Nanobody substitutions against a bacterial VOC family protein

The starting design is a 119-residue nanobody (VHH) set against a bacterial VOC family protein, on a site made of several strands and a loop. All structures and changes in binding described here come from computation, not measurement.

Target: MLKNLKTSNIILYCKNWETTVSFYRDILCLPVNFSNDWFYEFILSPSSRLSVADEKRASIKSCKGEGVTITLEVNDILSVHKDAVHKGMNPTAVKKHPWGASVFYSYDPEGHRIEIWQD

Starting nanobody: EVQLVESGGGVVQPGGSLRLSCAASGSVGVIKAVAWYRQAPGKQRELVALISPTGKIKSADSVKGRFTISRVNAKDTVYLQMNSLRPEDTALYYCYMSTDVRGGWDDYWGQGTLVTVSS

Predicted starting complex, target first:
């Protein structure tokens, strides 16, 4: 049915909205596509969005990050990790795998697990 | 715990073919990468072919056009089709998988299956 989607967006409903917005906007430095006083929509790629909504203004409540991992492929994981440590993300150590891929983890303020990896 | 069992090795004449199989058992989790490595006597273990987390296939230059890696997701099985075998392909061939079983990427290795290409 949905073979050729034009865009996608995942909306995270957050109890800790302001802090979570600051995480994606200021720590991860994701570009903003749209924002207002209870909703931020971030650009992950040309056709993919990630949004955060304040549960106080929405009809849907936070899942407190349970059951979600947000997986992000980056080009220079060592530089990203150094920056993540400097910015206080408290990331795990970068783990290298035999075939050359690397991965580390962090959490956003709402509790969603963030997986950052490089092929 | 994940266990990998290789099969399909043996003795073959130059120009012949073999198909290696690798079966995963246990709680396999989310497979991130699958690969075949090989180690010839007196040499370092080297990557032969890999399927990356995004599905991209990588092969060693020495085997391009002759060896094909594939996987069957429903069976957690990885294959290496080896054609036009040469004496220099003689090695112990290892199955490798990177999987996410416990919320992080773990590396699993098989015991190896011996391929001998005798003139």

Numbering runs sequentially along each chain rather than following an antibody scheme, and every substitution is in the binder. The binder's A33, L50, P53 and Y96 surround target W99, while its Y96, D107 and W109 rest on target P98. In CDR3, W105 lies against the target's H97, W99, V103, E115 and W117. Binder K32, K58, D100 and D106 form salt bridges with target E115, D119, R113 and K95, respectively. This design is the first parent sequence.

1. Following S52→N and V101→T, the binder is predicted to bind more tightly. In CDR2, S52 only grazes target D119, whereas the longer asparagine hydrogen-bonds to it, a plausible source of the gain. T101 in CDR3 brushes target R113, although binder G103 loses its backbone hydrogen bond to that arginine. Both substitutions enter the parent sequence.

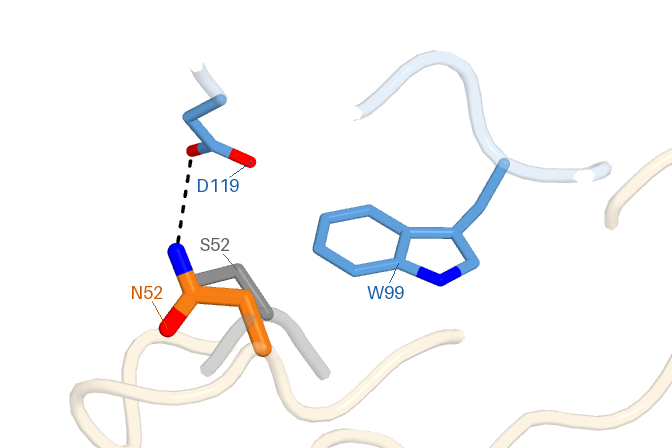
S52→N beside target W99 and D119, with the old side chain gray, the new one orange and target residues blue. Throughout, dashed lines are the polar contacts of just the one model drawn; the description keeps to bonds found in a majority of the models.

2. For the N52→H, T54→F, Y96→F, D100→Q mutant, predicted binding strength falls sharply, and no reliable pose emerges. The substitutions alter the residues that meet target D119, W117, the P98–W99 loop and R113. Neutral glutamine cannot keep the salt bridge to R113, but any of the four could be responsible. The parent sequence stands.

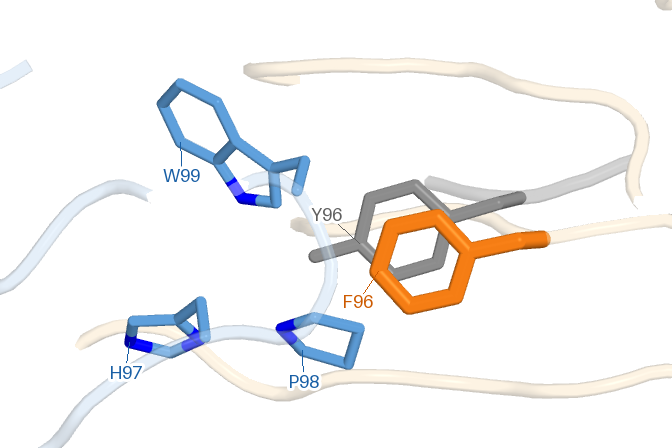
Y96→F near target H97, P98 and W99.

3. Together, P53→W, S98→N, W105→Q and D107→S make the binder less sticky in the model, and its placement is uncertain. Binder W105 covers a broad patch and hydrogen-bonds to target Y105 and E115. Glutamine can offer hydrogen bonds but lacks the large ring, while a tryptophan at 53 may crowd target W99 and W117. The mutant is dropped.

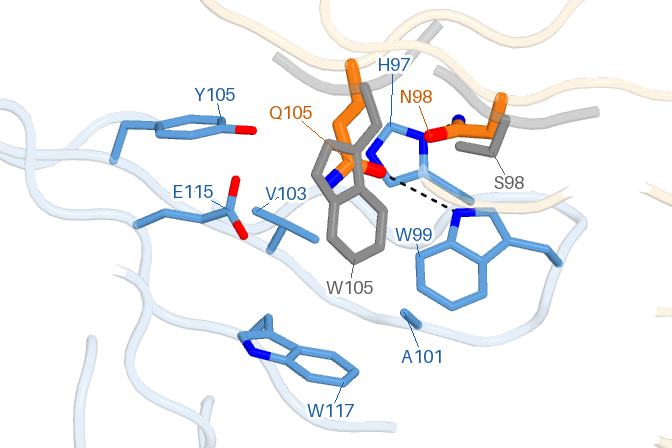
W105→Q and S98→N among target residues including H97, W99, V103 and W117.

4. With D100→I and R102→D, the binder is expected to hold less tightly. Isoleucine removes the CDR3 charge that pairs with target R113, which binder R102 only skims. An aspartate two positions along apparently does not compensate, though there is no dependable pose to confirm this. Neither substitution is kept.

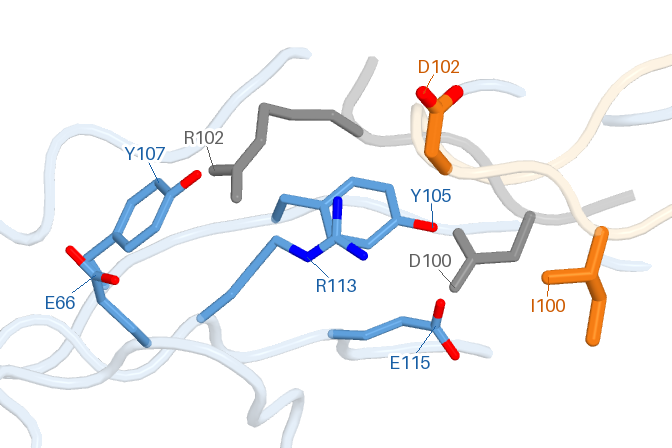
D100→I and R102→D near target Y105, Y107, R113 and E115.

5. For the T54→A, T101→D mutant, computed binding strength holds about level. Alanine still packs against target W117, suggesting that the threonine hydroxyl is dispensable at this CDR2 position. D101 finds no stable partner, although T101 lay near the positive target R113. The parent sequence is unchanged.

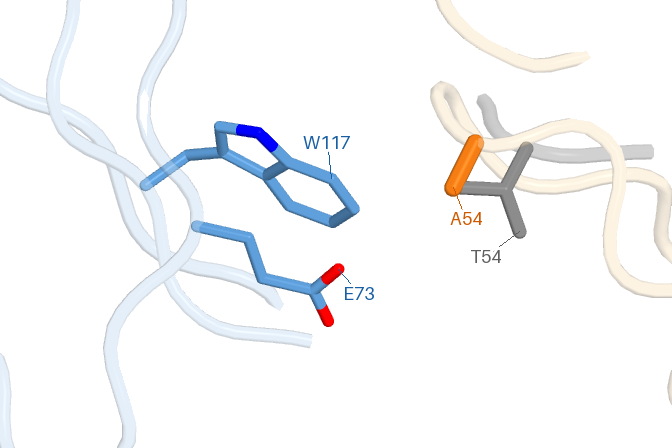
T54→A beside target E73 and W117.

6. The substitutions V30→F, N52→P, T54→G and T101→V leave the binder much less sticky in the prediction, with no settled pose. Proline cannot reproduce the asparagine's hydrogen bond to target D119, and glycine has no side chain to lay on target W117. Together they may also reshape CDR2. All four are discarded.

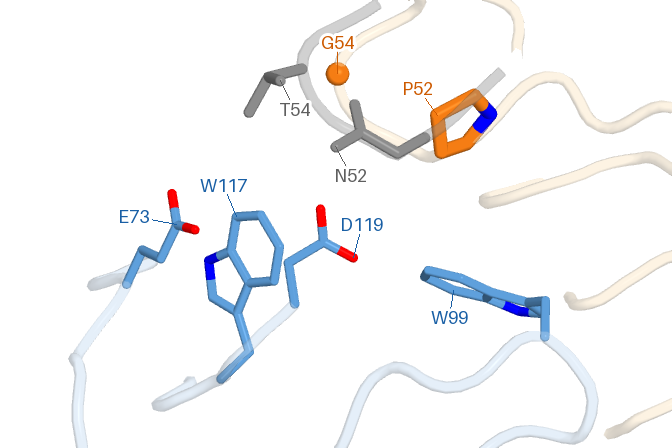
N52→P and T54→G near target E73, W99, W117 and D119.

7. After K32→L, S98→L, D100→Q and G104→L, the binder is predicted to bind far less tightly and cannot be placed with confidence. The charges that pair with target E115 and R113 disappear together. Leucines also replace two small CDR3 residues lying close to the target, so crowding may add to the loss. The parent sequence stays.

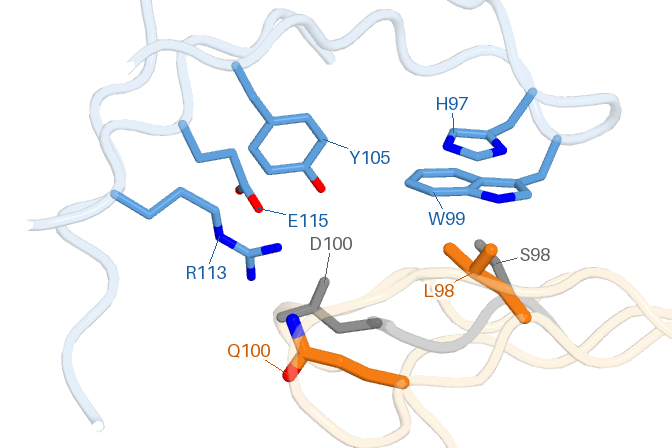
D100→Q and S98→L near target H97, W99, Y105, R113 and E115.

8. For the V30→S, K32→G, N52→T, T101→V mutant, modelled binding weakens and the pose is unresolved. Glycine gives up the CDR1 salt bridge to target E115, and threonine may be too short to reach target D119 as asparagine does. Binder V30 has no lasting contact to lose. The mutant is set aside.

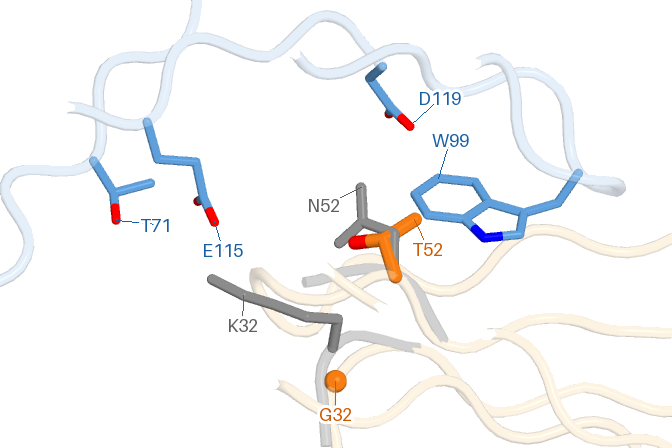
N52→T and K32→G laid onto the parent's pose, with target T71, W99, E115 and D119.

9. In the model, N52→T, T99→R, T101→V and G103→D render the binder much less sticky, without a trustworthy pose. The only firm contact directly affected is the hydrogen bond to target D119. Binder T99 and G103 have no steady partners, so the old contacts do not explain the size of the drop. Nothing carries forward.

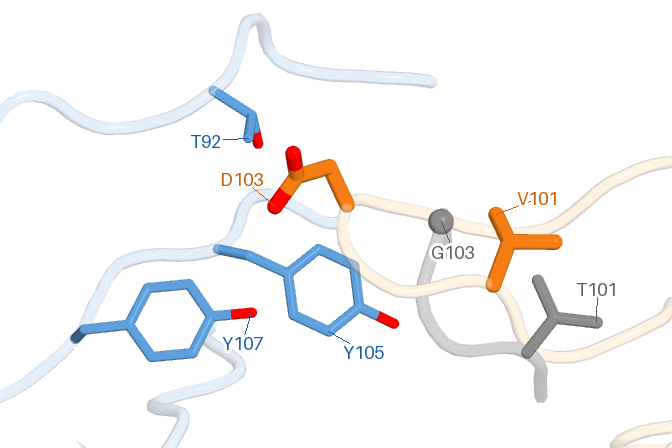
G103→D and T101→V near target T92, Y105 and Y107.

10. Following L50→T, Y96→H, D100→E and W105→K, binding is expected to be far weaker, and no clear pose is found. Three residues that pack against target W99 become more polar at once, which probably suits its ring poorly. Glutamate preserves the charge facing target R113 but lengthens the side chain. The parent sequence is retained.

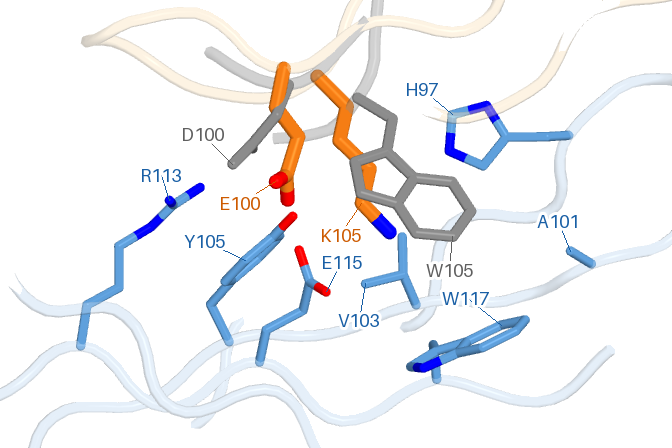
W105→K and D100→E laid onto the parent's pose, with target residues including H97, V103, R113, E115 and W117.

11. For the Y96→M, D100→E, W105→Q, D107→L mutant, predicted binding strength shrinks greatly, leaving the pose in doubt. CDR3 loses two aromatic rings that cover the target's P98–W99 loop, and leucine cannot make the aspartate's hydrogen bond to target H97. Their separate costs are unknown. These substitutions go no further.

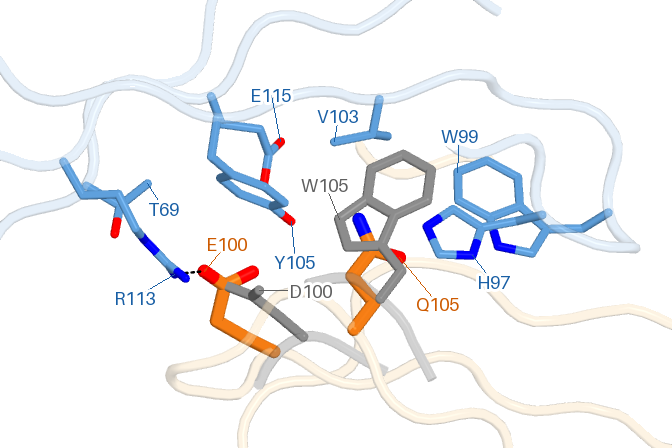
W105→Q and D100→E among target residues including H97, W99, Y105, R113 and E115.

12. The pair L50→I and D106→V makes the binder stickier in the model. Isoleucine packs on target W99 as leucine does, and the binder's framework Y37 now meets target P98. Binder D106, salt-bridged in the starting design, has no steady contact in the parent sequence, and neither does valine. A snugger fit around the target loop may explain the gain. This mutant becomes the parent sequence.

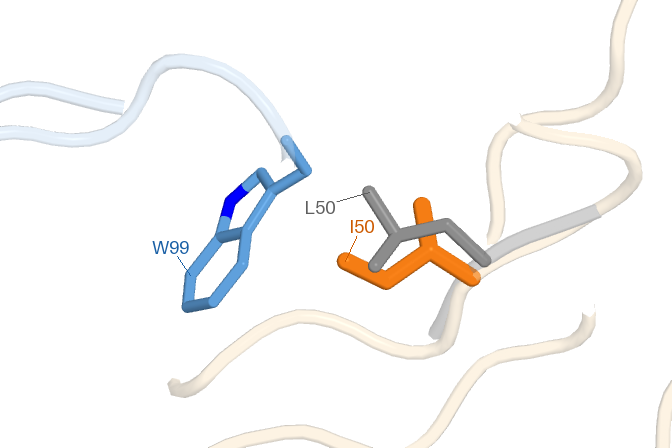
L50→I against target W99.

13. With A33→P, I50→V, P53→G and W105→F, the binder is predicted to bind much less tightly, and its position is unreliable. All four sites touch target W99, and three lose bulk. Phenylalanine remains aromatic but is smaller than tryptophan and has no side-chain hydrogen-bond donor for target E115. The parent sequence remains.

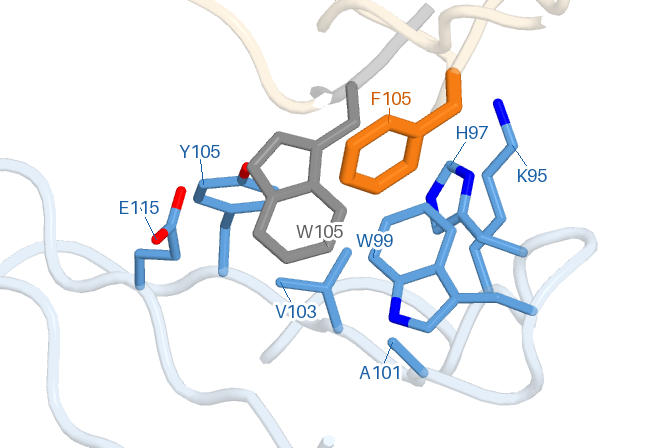
W105→F laid onto the parent's pose, with target residues including H97, W99, V103, Y105 and E115.

14. For the Y96→F, D100→V, R102→G, G104→P mutant, computed binding drops steeply and no convincing pose results. Phenylalanine keeps a ring for target P98 and W99, but valine forfeits the salt bridge to target R113. Adding a glycine and a proline may also change how CDR3 folds. None is adopted.

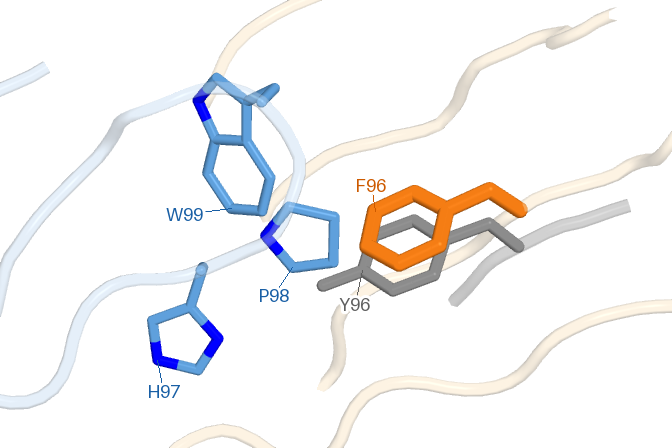
Y96→F beside target H97, P98 and W99.

15. Together, T54→V, K58→R, S98→A and G103→K render the binder stickier in the prediction. Valine and alanine keep the packing on target W117 and W99, respectively, while shedding hydroxyls, which plausibly suits those rings. R58 only brushes target W99, giving up the lysine's salt bridge to target D119, and K103 has no stable contact. All four join the parent sequence, with the credit unassigned.

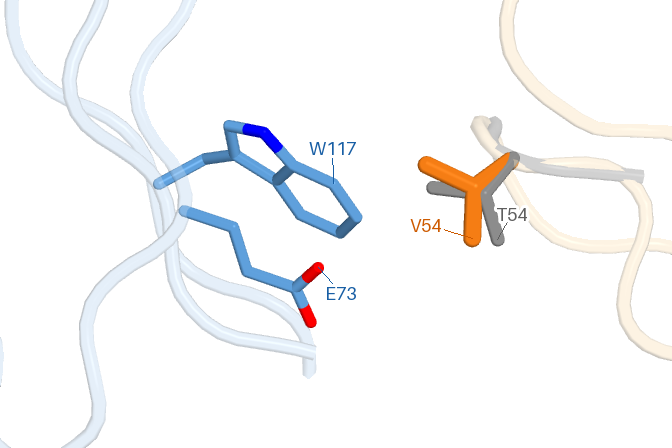
T54→V beside target E73 and W117.

16. Following K32→E and A98→Y, the binder is expected to bind far less tightly, with no credible pose. Glutamate puts a negative charge where lysine paired with target E115, inviting repulsion. Tyrosine needs much more room than the alanine tucked against target W99. Either could account for the loss, and both are rejected.

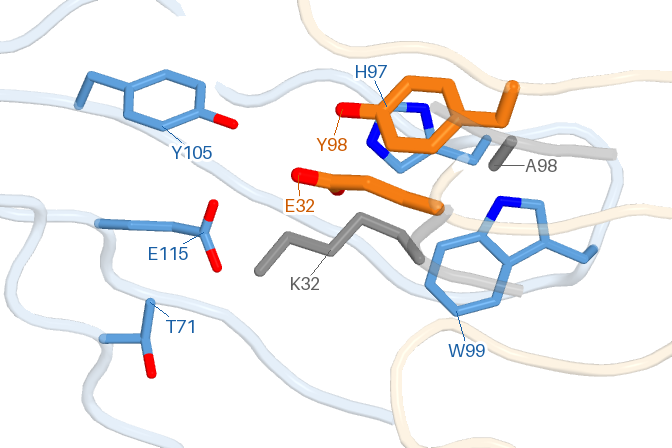
A98→Y and K32→E near target T71, H97, W99, Y105 and E115.

17. For the N52→A, A98→H mutant, modelled binding strength falls a long way and the placement is unclear. Alanine removes the amide that hydrogen-bonds to target D119, and histidine brings a ring up against target W99. Binder position 98 may have little spare room, although it never changes alone. The parent sequence is kept.

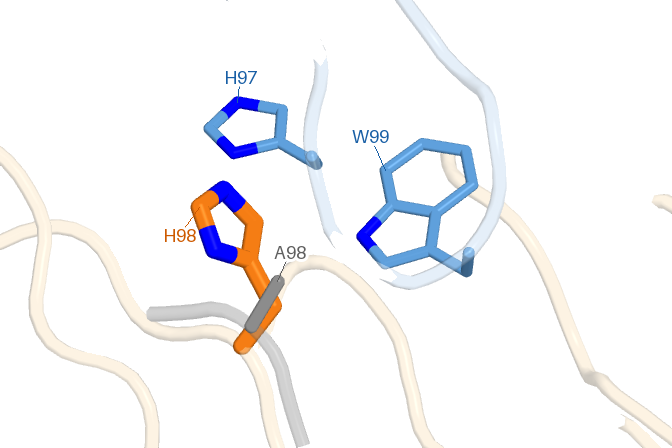
A98→H beside target H97 and W99.

18. In the model, A33→P and V54→F make the binder much less sticky, and it has no well-defined pose. Proline removes a backbone NH and constrains CDR1 where alanine meets target W99. Phenylalanine may be too large for the place valine fills on target W117. Each has appeared in another strongly disfavored mutant, never alone, and neither is carried forward.

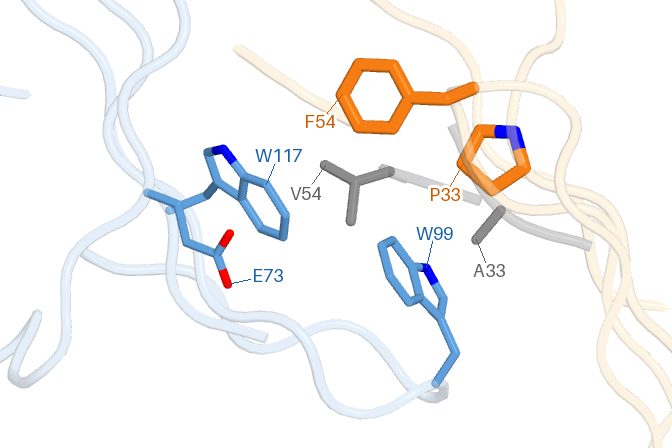
A33→P and V54→F near target E73, W99 and W117.

19. After V54→L, R102→K, G104→P and D107→S, the binder is predicted to bind less tightly. L54 still packs on target W117, and K102 makes only glancing contacts. P104 gains packing on target V103, F104 and Y105 and a backbone hydrogen bond to target H97, while binder R58, D100 and T101 add hydrogen bonds. However, S107 loses the aspartate's hydrogen bond to target H97 and most of its contact with P98. Binder Y37 and W105 lose hydrogen bonds to target P98 and Y105, and binder P53 leaves target W99. The new contacts apparently cannot offset this looser hold on the loop, so the parent sequence stands.

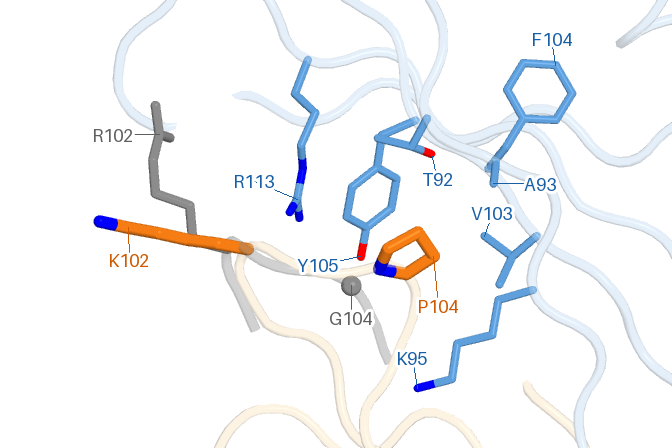
G104→P and R102→K among target residues including K95, V103, F104, Y105 and R113.

The best design overall is mutant 15, carrying L50→I, S52→N, T54→V, K58→R, S98→A, V101→T, G103→K and D106→V. It is predicted to bind far better than the starting design, with moderate confidence in the modelled interface.

Final nanobody: EVQLVESGGGVVQPGGSLRLSCAASGSVGVIKAVAWYRQAPGKQRELVAIINPVGKIRSADSVKGRFTISRVNAKDTVYLQMNSLRPEDTALYYCYMATDTRKGWVDYWGQGTLVTVSS

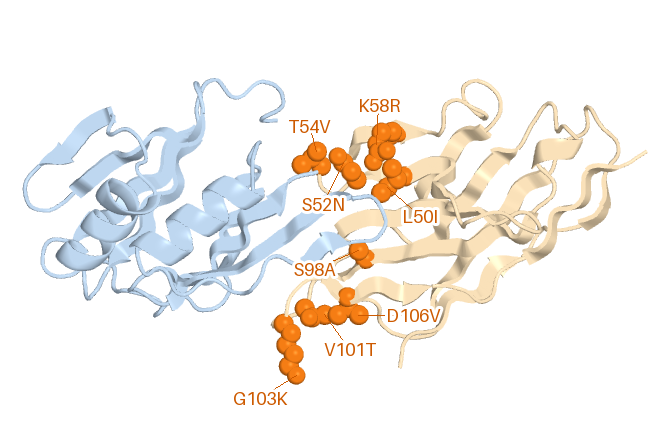
The final complex, with the target pale blue, the binder pale orange and side chains that differ from the start as orange spheres.

The predictions favor a binder that encloses the target's P98–W99 loop and covers W117. On the binder, that means tryptophan at 105, aromatic Y37, Y96 and W109 around the loop, and compact nonpolar A33, I50, P53, V54 and A98 against the two tryptophans. The favored polar pairs are binder K32 with target E115, binder D100 with target R113, binder N52 with target D119, and binder D107 with target H97. The starting salt bridges from binder positions 58 and 106 appear dispensable.

The predictions argue against replacing binder W105, removing or reversing the charges at 32 and 100, placing rings at 54 or 98, and putting proline at 33. Because every mutant combines substitutions, and most disfavored ones lack a reliable pose, these preferences are inferences from recurring patterns.